User: My target is the MftR C-terminal domain-containing protein from Arthrobacter cavernae, and my binder is a 65-residue minibinder.

Target sequence: MPWGEFVRDTFANRPADEPVWDSLRISYEALLGLSESHGERQKRIMRVLTSTASLRARNLEKHLAWAQMLTPLVAGRLHGMDRQLRALTIVQASLACFDIALTSWADPDENRPPATLLAISFHELKH

Starting binder: MPLSPEERRRLERERRRAREERDRRLIERYFQRGDFPPPDPSLPEEDRELLEFVKNYLFATDPVQ

What is the site like?

Expert: It is mostly helical. The target offers a hydrophobic patch, including Trp3, Ile45, Met46 and Leu49, along with positively charged Arg41, Arg44, Arg47 and Arg58. The binder meets it with two helices and a trailing loop. All structures and binding outcomes here are computer predictions, not measurements.

User: Taking the starting binder as the reference, how is binding affected by E28R, G34A and Y57N?

Expert: Negatively, the predictions say. The binder's Tyr57 lies against target Trp3, Met46, Leu49 and Asn59. Of these, the smaller Asn57 keeps only Trp3, though it hydrogen-bonds to target Lys62. Binder Arg28 loses the hydrogen bond to target Ser54, and Ala34 makes no lasting contact. Removing the aromatic ring is a plausible cause, but the mutations come together.

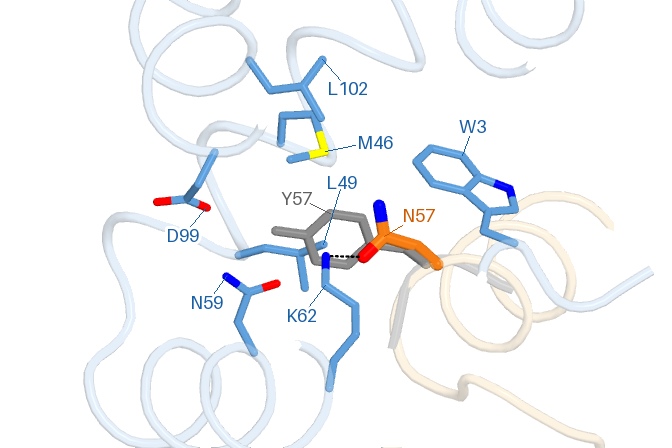
Y57N is shown with the old side chain in gray, the new in orange, and target residues including Trp3, Met46, Leu49 and Lys62 in blue. Here and below, any dashes link polar atoms that lie close in one sampled model; the discussion ignores those that don't recur across predictions.

User: Do R16K, R19Y and V54I reduce the binder's affinity for the target?

Expert: Yes, predicted affinity falls sharply. On the binder, Lys16 loses arginine's contact with target Pro108, Tyr19 still rests on target Arg44, and Ile54 reaches target Ile45 as well as Leu49. The salt bridge to target Arg41 shifts from binder Glu49 to Asp47. These modest changes don't explain so large a drop.

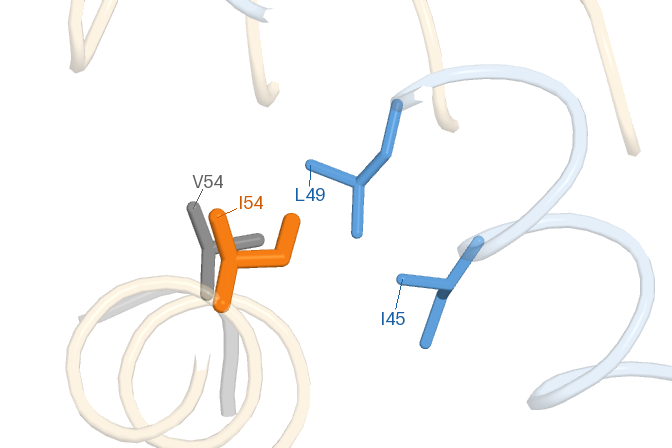
V54I is shown with target Ile45 and Leu49.

User: Would you expect R24W, E46D and L58M to loosen the binder's hold?

Expert: Yes, the modelled hold loosens greatly. Binder Arg24 lies against target Val48 and hydrogen-bonds to Ser51 and Thr52, whereas Trp24 only touches Thr52. The rigid ring may fit poorly where a flexible chain sat. Binder Asp46 gains salt bridges to target Arg41 and Arg44, and Met58 reaches target Leu49, so added contacts are no guarantee.

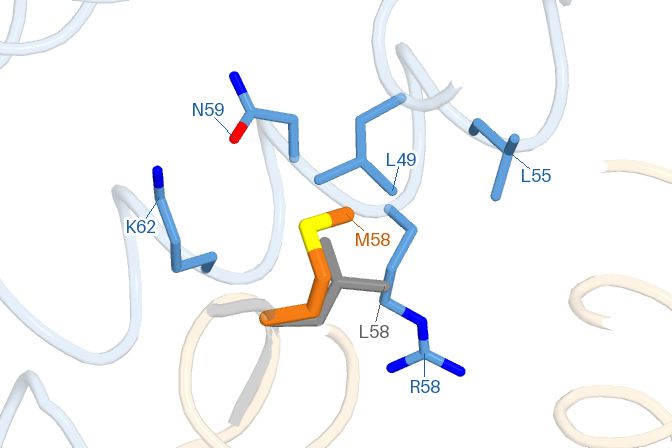
L58M is shown with target Leu49, Arg58 and Asn59.

User: What do D23A, Q32G and D62S do to binding?

Expert: They improve predicted binding, and this design becomes the reference. Binder Ala23 trades a salt bridge with target Arg44 for simple packing. Gly32 gains a backbone hydrogen bond to target Arg58, perhaps because glycine lets the loop bend, while Ser62 only grazes the target. Binder Tyr57 also gains a hydrogen bond to target Lys62. No single mutation can take the credit.

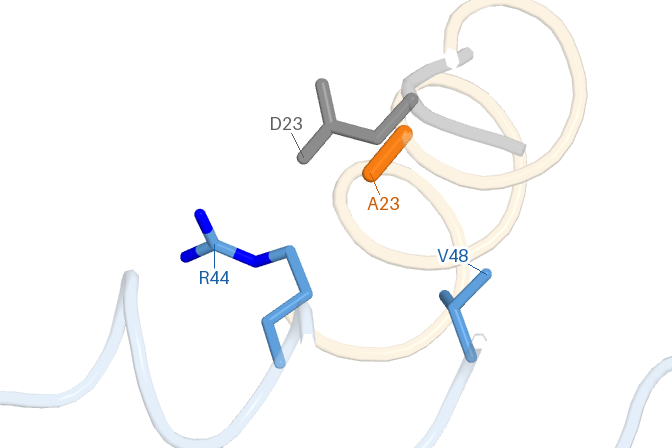
D23A is shown with target Arg44 and Val48.

User: Do E28Y, F53E and N56H lower affinity from this new reference?

Expert: Yes, computed affinity decreases. Binder Phe53 covers target Trp3, Gln42, Ile45 and Met46. Glu53 pairs with target Arg41 but leaves Trp3 and Met46, probably a poor trade on a hydrophobic surface. Binder Tyr28 loses the hydrogen bond to target Ser54, while His56 keeps asparagine's contacts.

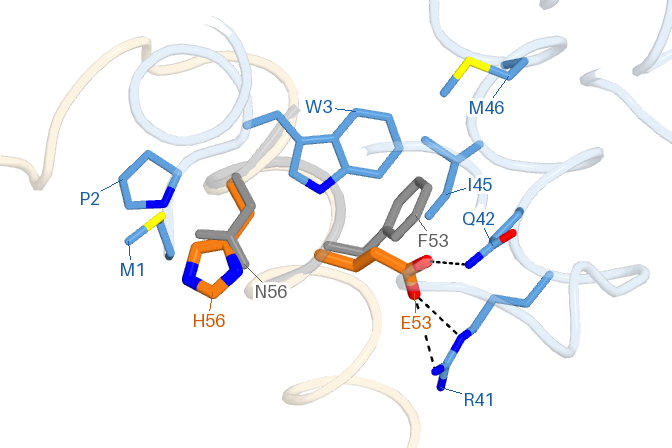
F53E and N56H are shown with target Met1, Trp3, Arg41, Gln42 and Ile45.

User: Should R19E, L50V and F59A loosen the hold?

Expert: No, they are predicted to tighten it, and all three join the reference. Binder Glu19 replaces a like-charge pairing with a salt bridge to target Arg44. Val50 keeps target Ile45 and adds Arg41, and Ala59 settles against target Pro2, which phenylalanine only brushed. The charge match is chemically sensible, but this round doesn't isolate it.

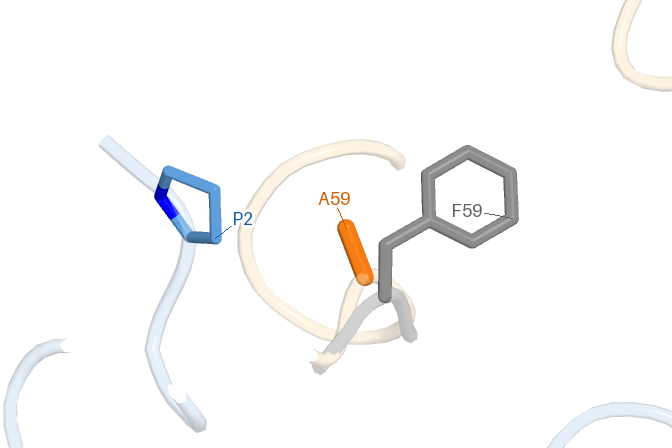
F59A is shown with target Pro2.

User: How does binding respond to E19K, E28Q and F36L?

Expert: Negatively, in the model. Binder Lys19 puts a positive charge back beside target Arg44. Leu36 loses phenylalanine's contact with target Arg58, and binder Gly32 loses its bond there too. Gln28 keeps the hydrogen bond to target Ser54 and adds packing. The losses may act together.

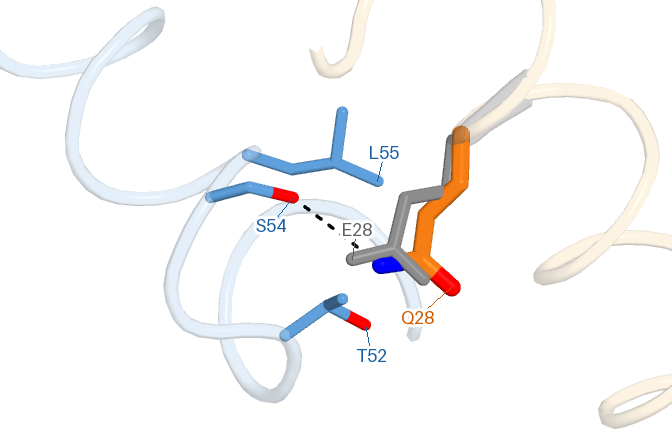
E28Q is shown with target Thr52, Ser54 and Leu55.

User: Do V54A, K55R and N56M reduce affinity?

Expert: Yes, predicted affinity decreases. Binder Met56 keeps the backbone pairing with target Trp3 but loses asparagine's hydrogen bond to the backbone of target Met1, so the amide may matter. Binder position 54 remains marginal to the interface, and position 55 stays out of steady contact.

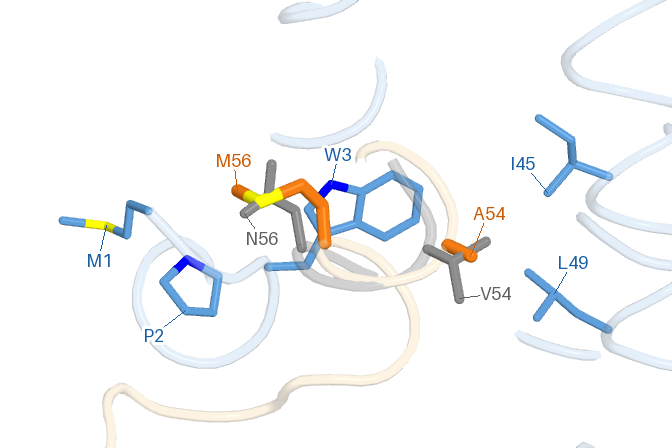
N56M and V54A are shown with target Met1, Trp3, Ile45 and Leu49.

User: Would you expect E20M, E46D and A60K to weaken the hold?

Expert: No, the computed hold is about the same, and the reference stays. Binder Met20 swaps a salt bridge with target Arg47 for packing on Arg47 and Val48, which may compensate. Lys60 leaves target Glu5 and Met69 for Glu61 and Ala65. Binder Asp46, like the glutamate before it, only skims target Arg41.

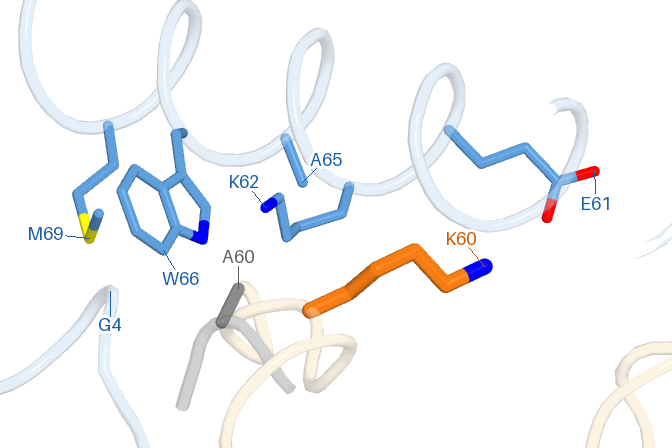
A60K is shown with target Glu61, Ala65 and Met69.

User: How is binding affected by E19Y, F31E and A59W?

Expert: It is predicted to suffer. Binder Tyr19 loses the salt bridge to target Arg44, and binder Glu20 and Ala23 stop packing there too. Glu31 gains a salt bridge to target Arg58, while Trp59 touches only target Pro2, as alanine does. A poorer fit along the first helix may outweigh the gain.

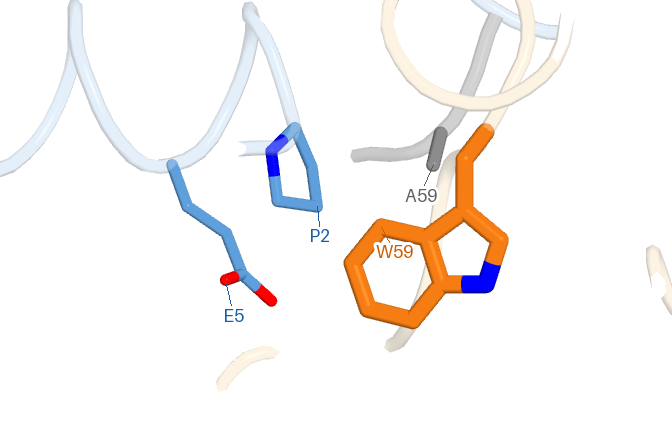
A59W is shown with target Pro2 and Glu5.

User: Does affinity drop with E19P, E20D and Y57K?

Expert: Yes, modelled affinity drops. Binder Pro19 loses target Arg44 and may distort its helix, while Asp20 bridges to Arg44 instead of Arg47. Lys57 retains much of tyrosine's packing, but replaces the hydrogen bond to target Lys62 with a nearby like charge, which is probably repulsive.

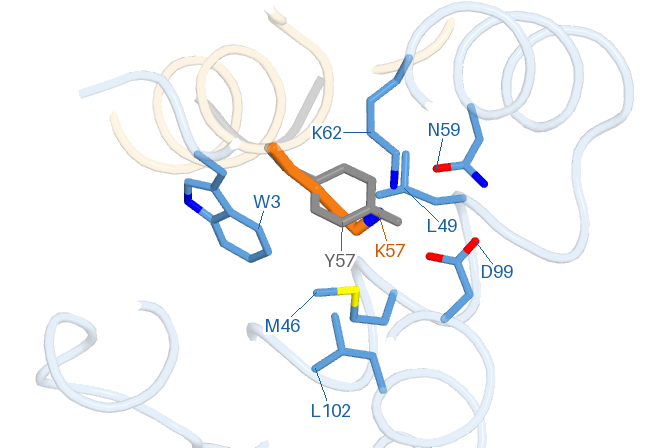
Y57K is shown with target Trp3, Met46, Leu49, Asn59 and Lys62.

User: Would I27P, L58S and A60L loosen the hold?

Expert: Yes, the predicted hold is far weaker. In the reference, binder Ile27 sits on target Ile45, Val48 and Leu55, Leu58 on target Arg58, and Ala60 on target Met69. The variant can't be placed reliably, so its contacts are unknown. Proline may disrupt the first helix, and serine removes hydrophobic bulk.

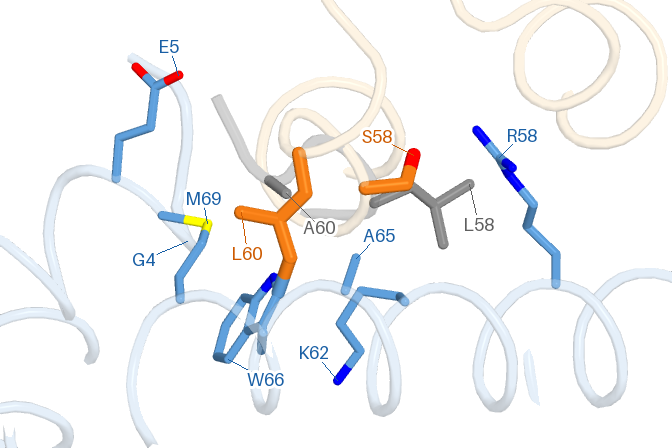
A60L and L58S are shown with target Glu5, Arg58, Ala65 and Met69.

User: What happens to binding with F31M, A60S and S62D?

Expert: It weakens in the predictions. Binder Ser60 loses the backbone bond to target Glu5 and the contact with Met69. Asp62 loses serine's hydrogen bond to that same glutamate. Binder Met31 packs more fully on target Leu55 and Arg58, but nearby binder Glu28 and Gly32 lose their hydrogen bonds. Either region could be responsible.

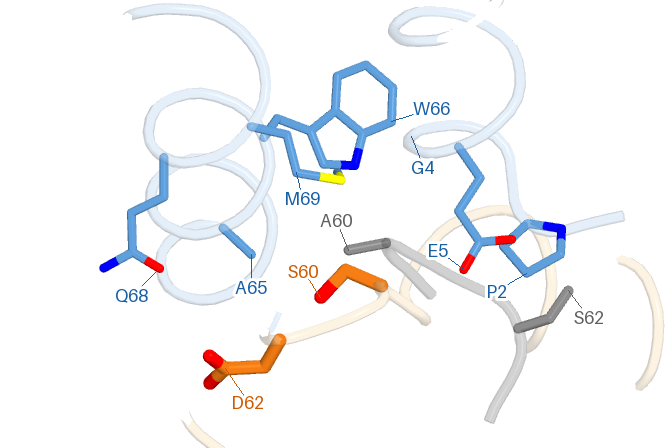
A60S and S62D are shown with target Glu5, Ala65, Trp66 and Met69.

User: Do E49D, Y57L and L58K reduce affinity?

Expert: Yes, computed affinity falls steeply. Binder Leu57 keeps target Trp3 and Met46 but loses Leu49 and the hydrogen bonds to Asn59 and Lys62. Binder Asp49 and Lys58 keep their partners, target Arg41 and Arg58, while binder Ala60 loses its contacts. This suggests hydrophobicity alone can't replace tyrosine's reach and hydroxyl.

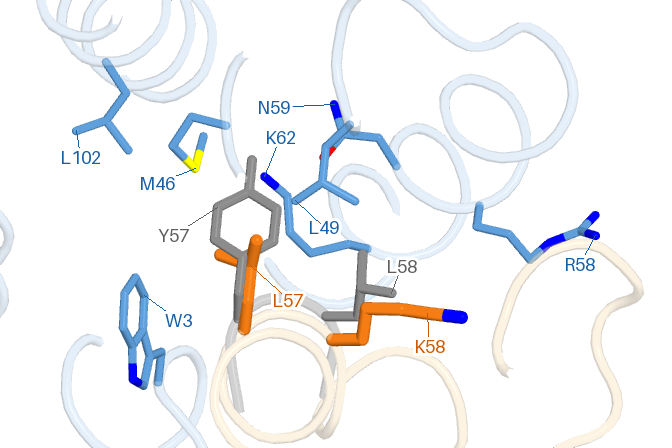
Y57L and L58K are shown with target Trp3, Met46, Arg58, Asn59 and Lys62.

User: Would you expect a looser hold from E20R, E28Q and F31L?

Expert: Yes, it loosens in the model. Binder Arg20 packs on target Arg47 but turns a salt bridge into a like-charge pairing, a likely cost. Gln28 this time loses the hydrogen bond to target Ser54, and Leu31 is as peripheral as phenylalanine.

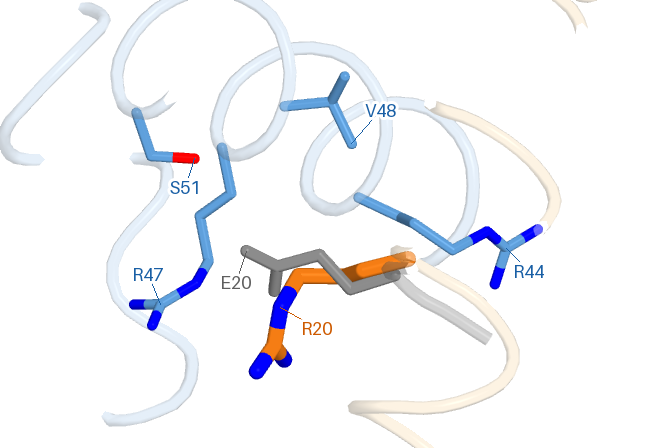
E20R is shown with target Arg44, Arg47 and Val48.

User: How is binding affected by E6R, R15E and S62G?

Expert: It isn't, really, according to the predictions, so the reference stands. Binder positions 6 and 15 have no lasting target contact before or after. Gly62 gives up the hydrogen bond to target Glu5, which seems dispensable or is offset by new loop packing on target Ala65 and Met69.

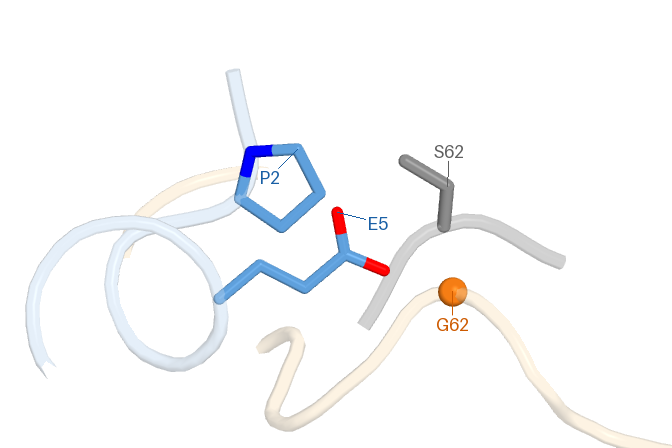
S62G is shown with target Pro2 and Glu5.

User: Do E19R, E20Q and A60Q lower affinity?

Expert: No, predicted affinity is about steady, and the reference is kept. Binder Arg19 loses the salt bridge to target Arg44, Gln20 holds target Arg47 by a hydrogen bond instead of a salt bridge, and Gln60 leaves target Glu5 and Met69 for Ala65. Binder Arg24 also loses its hydrogen bonds. The contacts don't explain this tolerance, which cautions against calling any of those bonds essential.

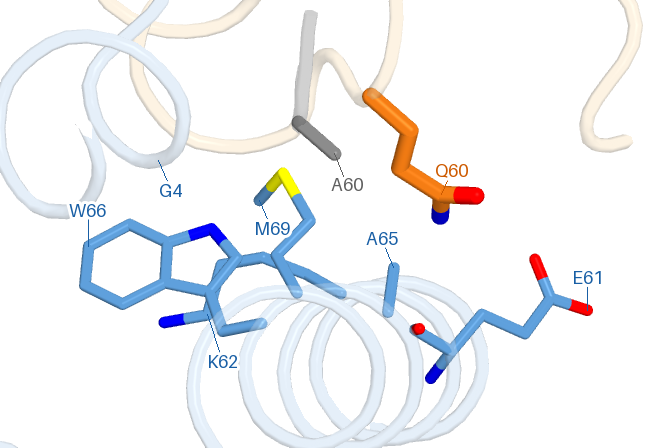
A60Q is shown with target Ala65, Trp66 and Met69.

User: Which design comes out best overall?

Expert: The reference from round six, carrying R19E, D23A, Q32G, L50V, F59A and D62S. It is predicted to bind far better than the start, with a confidently modelled interface.

Its sequence: MPLSPEERRRLERERRRAEEERARRLIERYFGRGDFPPPDPSLPEEDREVLEFVKNYLAATSPVQ

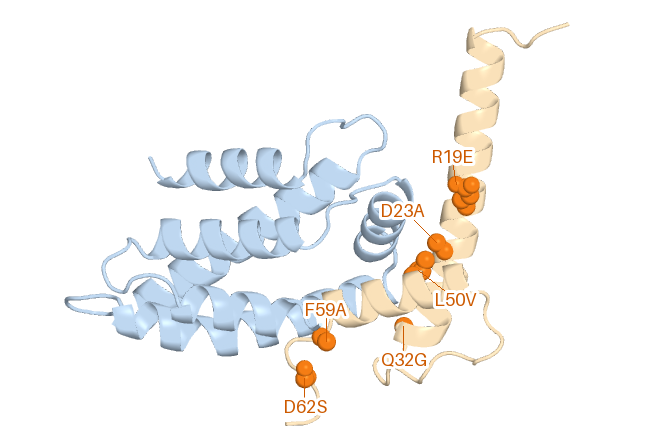
The final complex shows the target in pale blue and the binder in pale orange, with side chains that differ from the start as orange spheres.

User: So what does this target want from a binder?

Expert: Mutations come in groups here, so each preference is an inference. The predictions favor aromatic side chains on the target's hydrophobic patch: binder Phe53 over target Trp3 and Ile45, and especially Tyr57, which covers target Trp3, Met46 and Leu49 while hydrogen-bonding to Asn59 and Lys62. Beside them, binder Asn56 secures the start of the target chain and Leu58 rests on target Arg58.

On the binder's first helix, they favor hydrophobic Ile27, long and flexible Arg24, and Glu28 near target Ser54. Binder Glu19, Glu20 and Glu49 complement the target's arginines, although position 20 tolerates methionine or glutamine, and Arg19 is tolerated in one combination. The best design has small residues at binder positions 23, 32 and 59 and valine at 50, while 6, 15, 60 and 62 allow some variation.

The predictions disfavor designs that remove either aromatic anchor, put proline in the first helix, place tryptophan at binder position 24, or set an arginine at binder position 20 against target Arg47.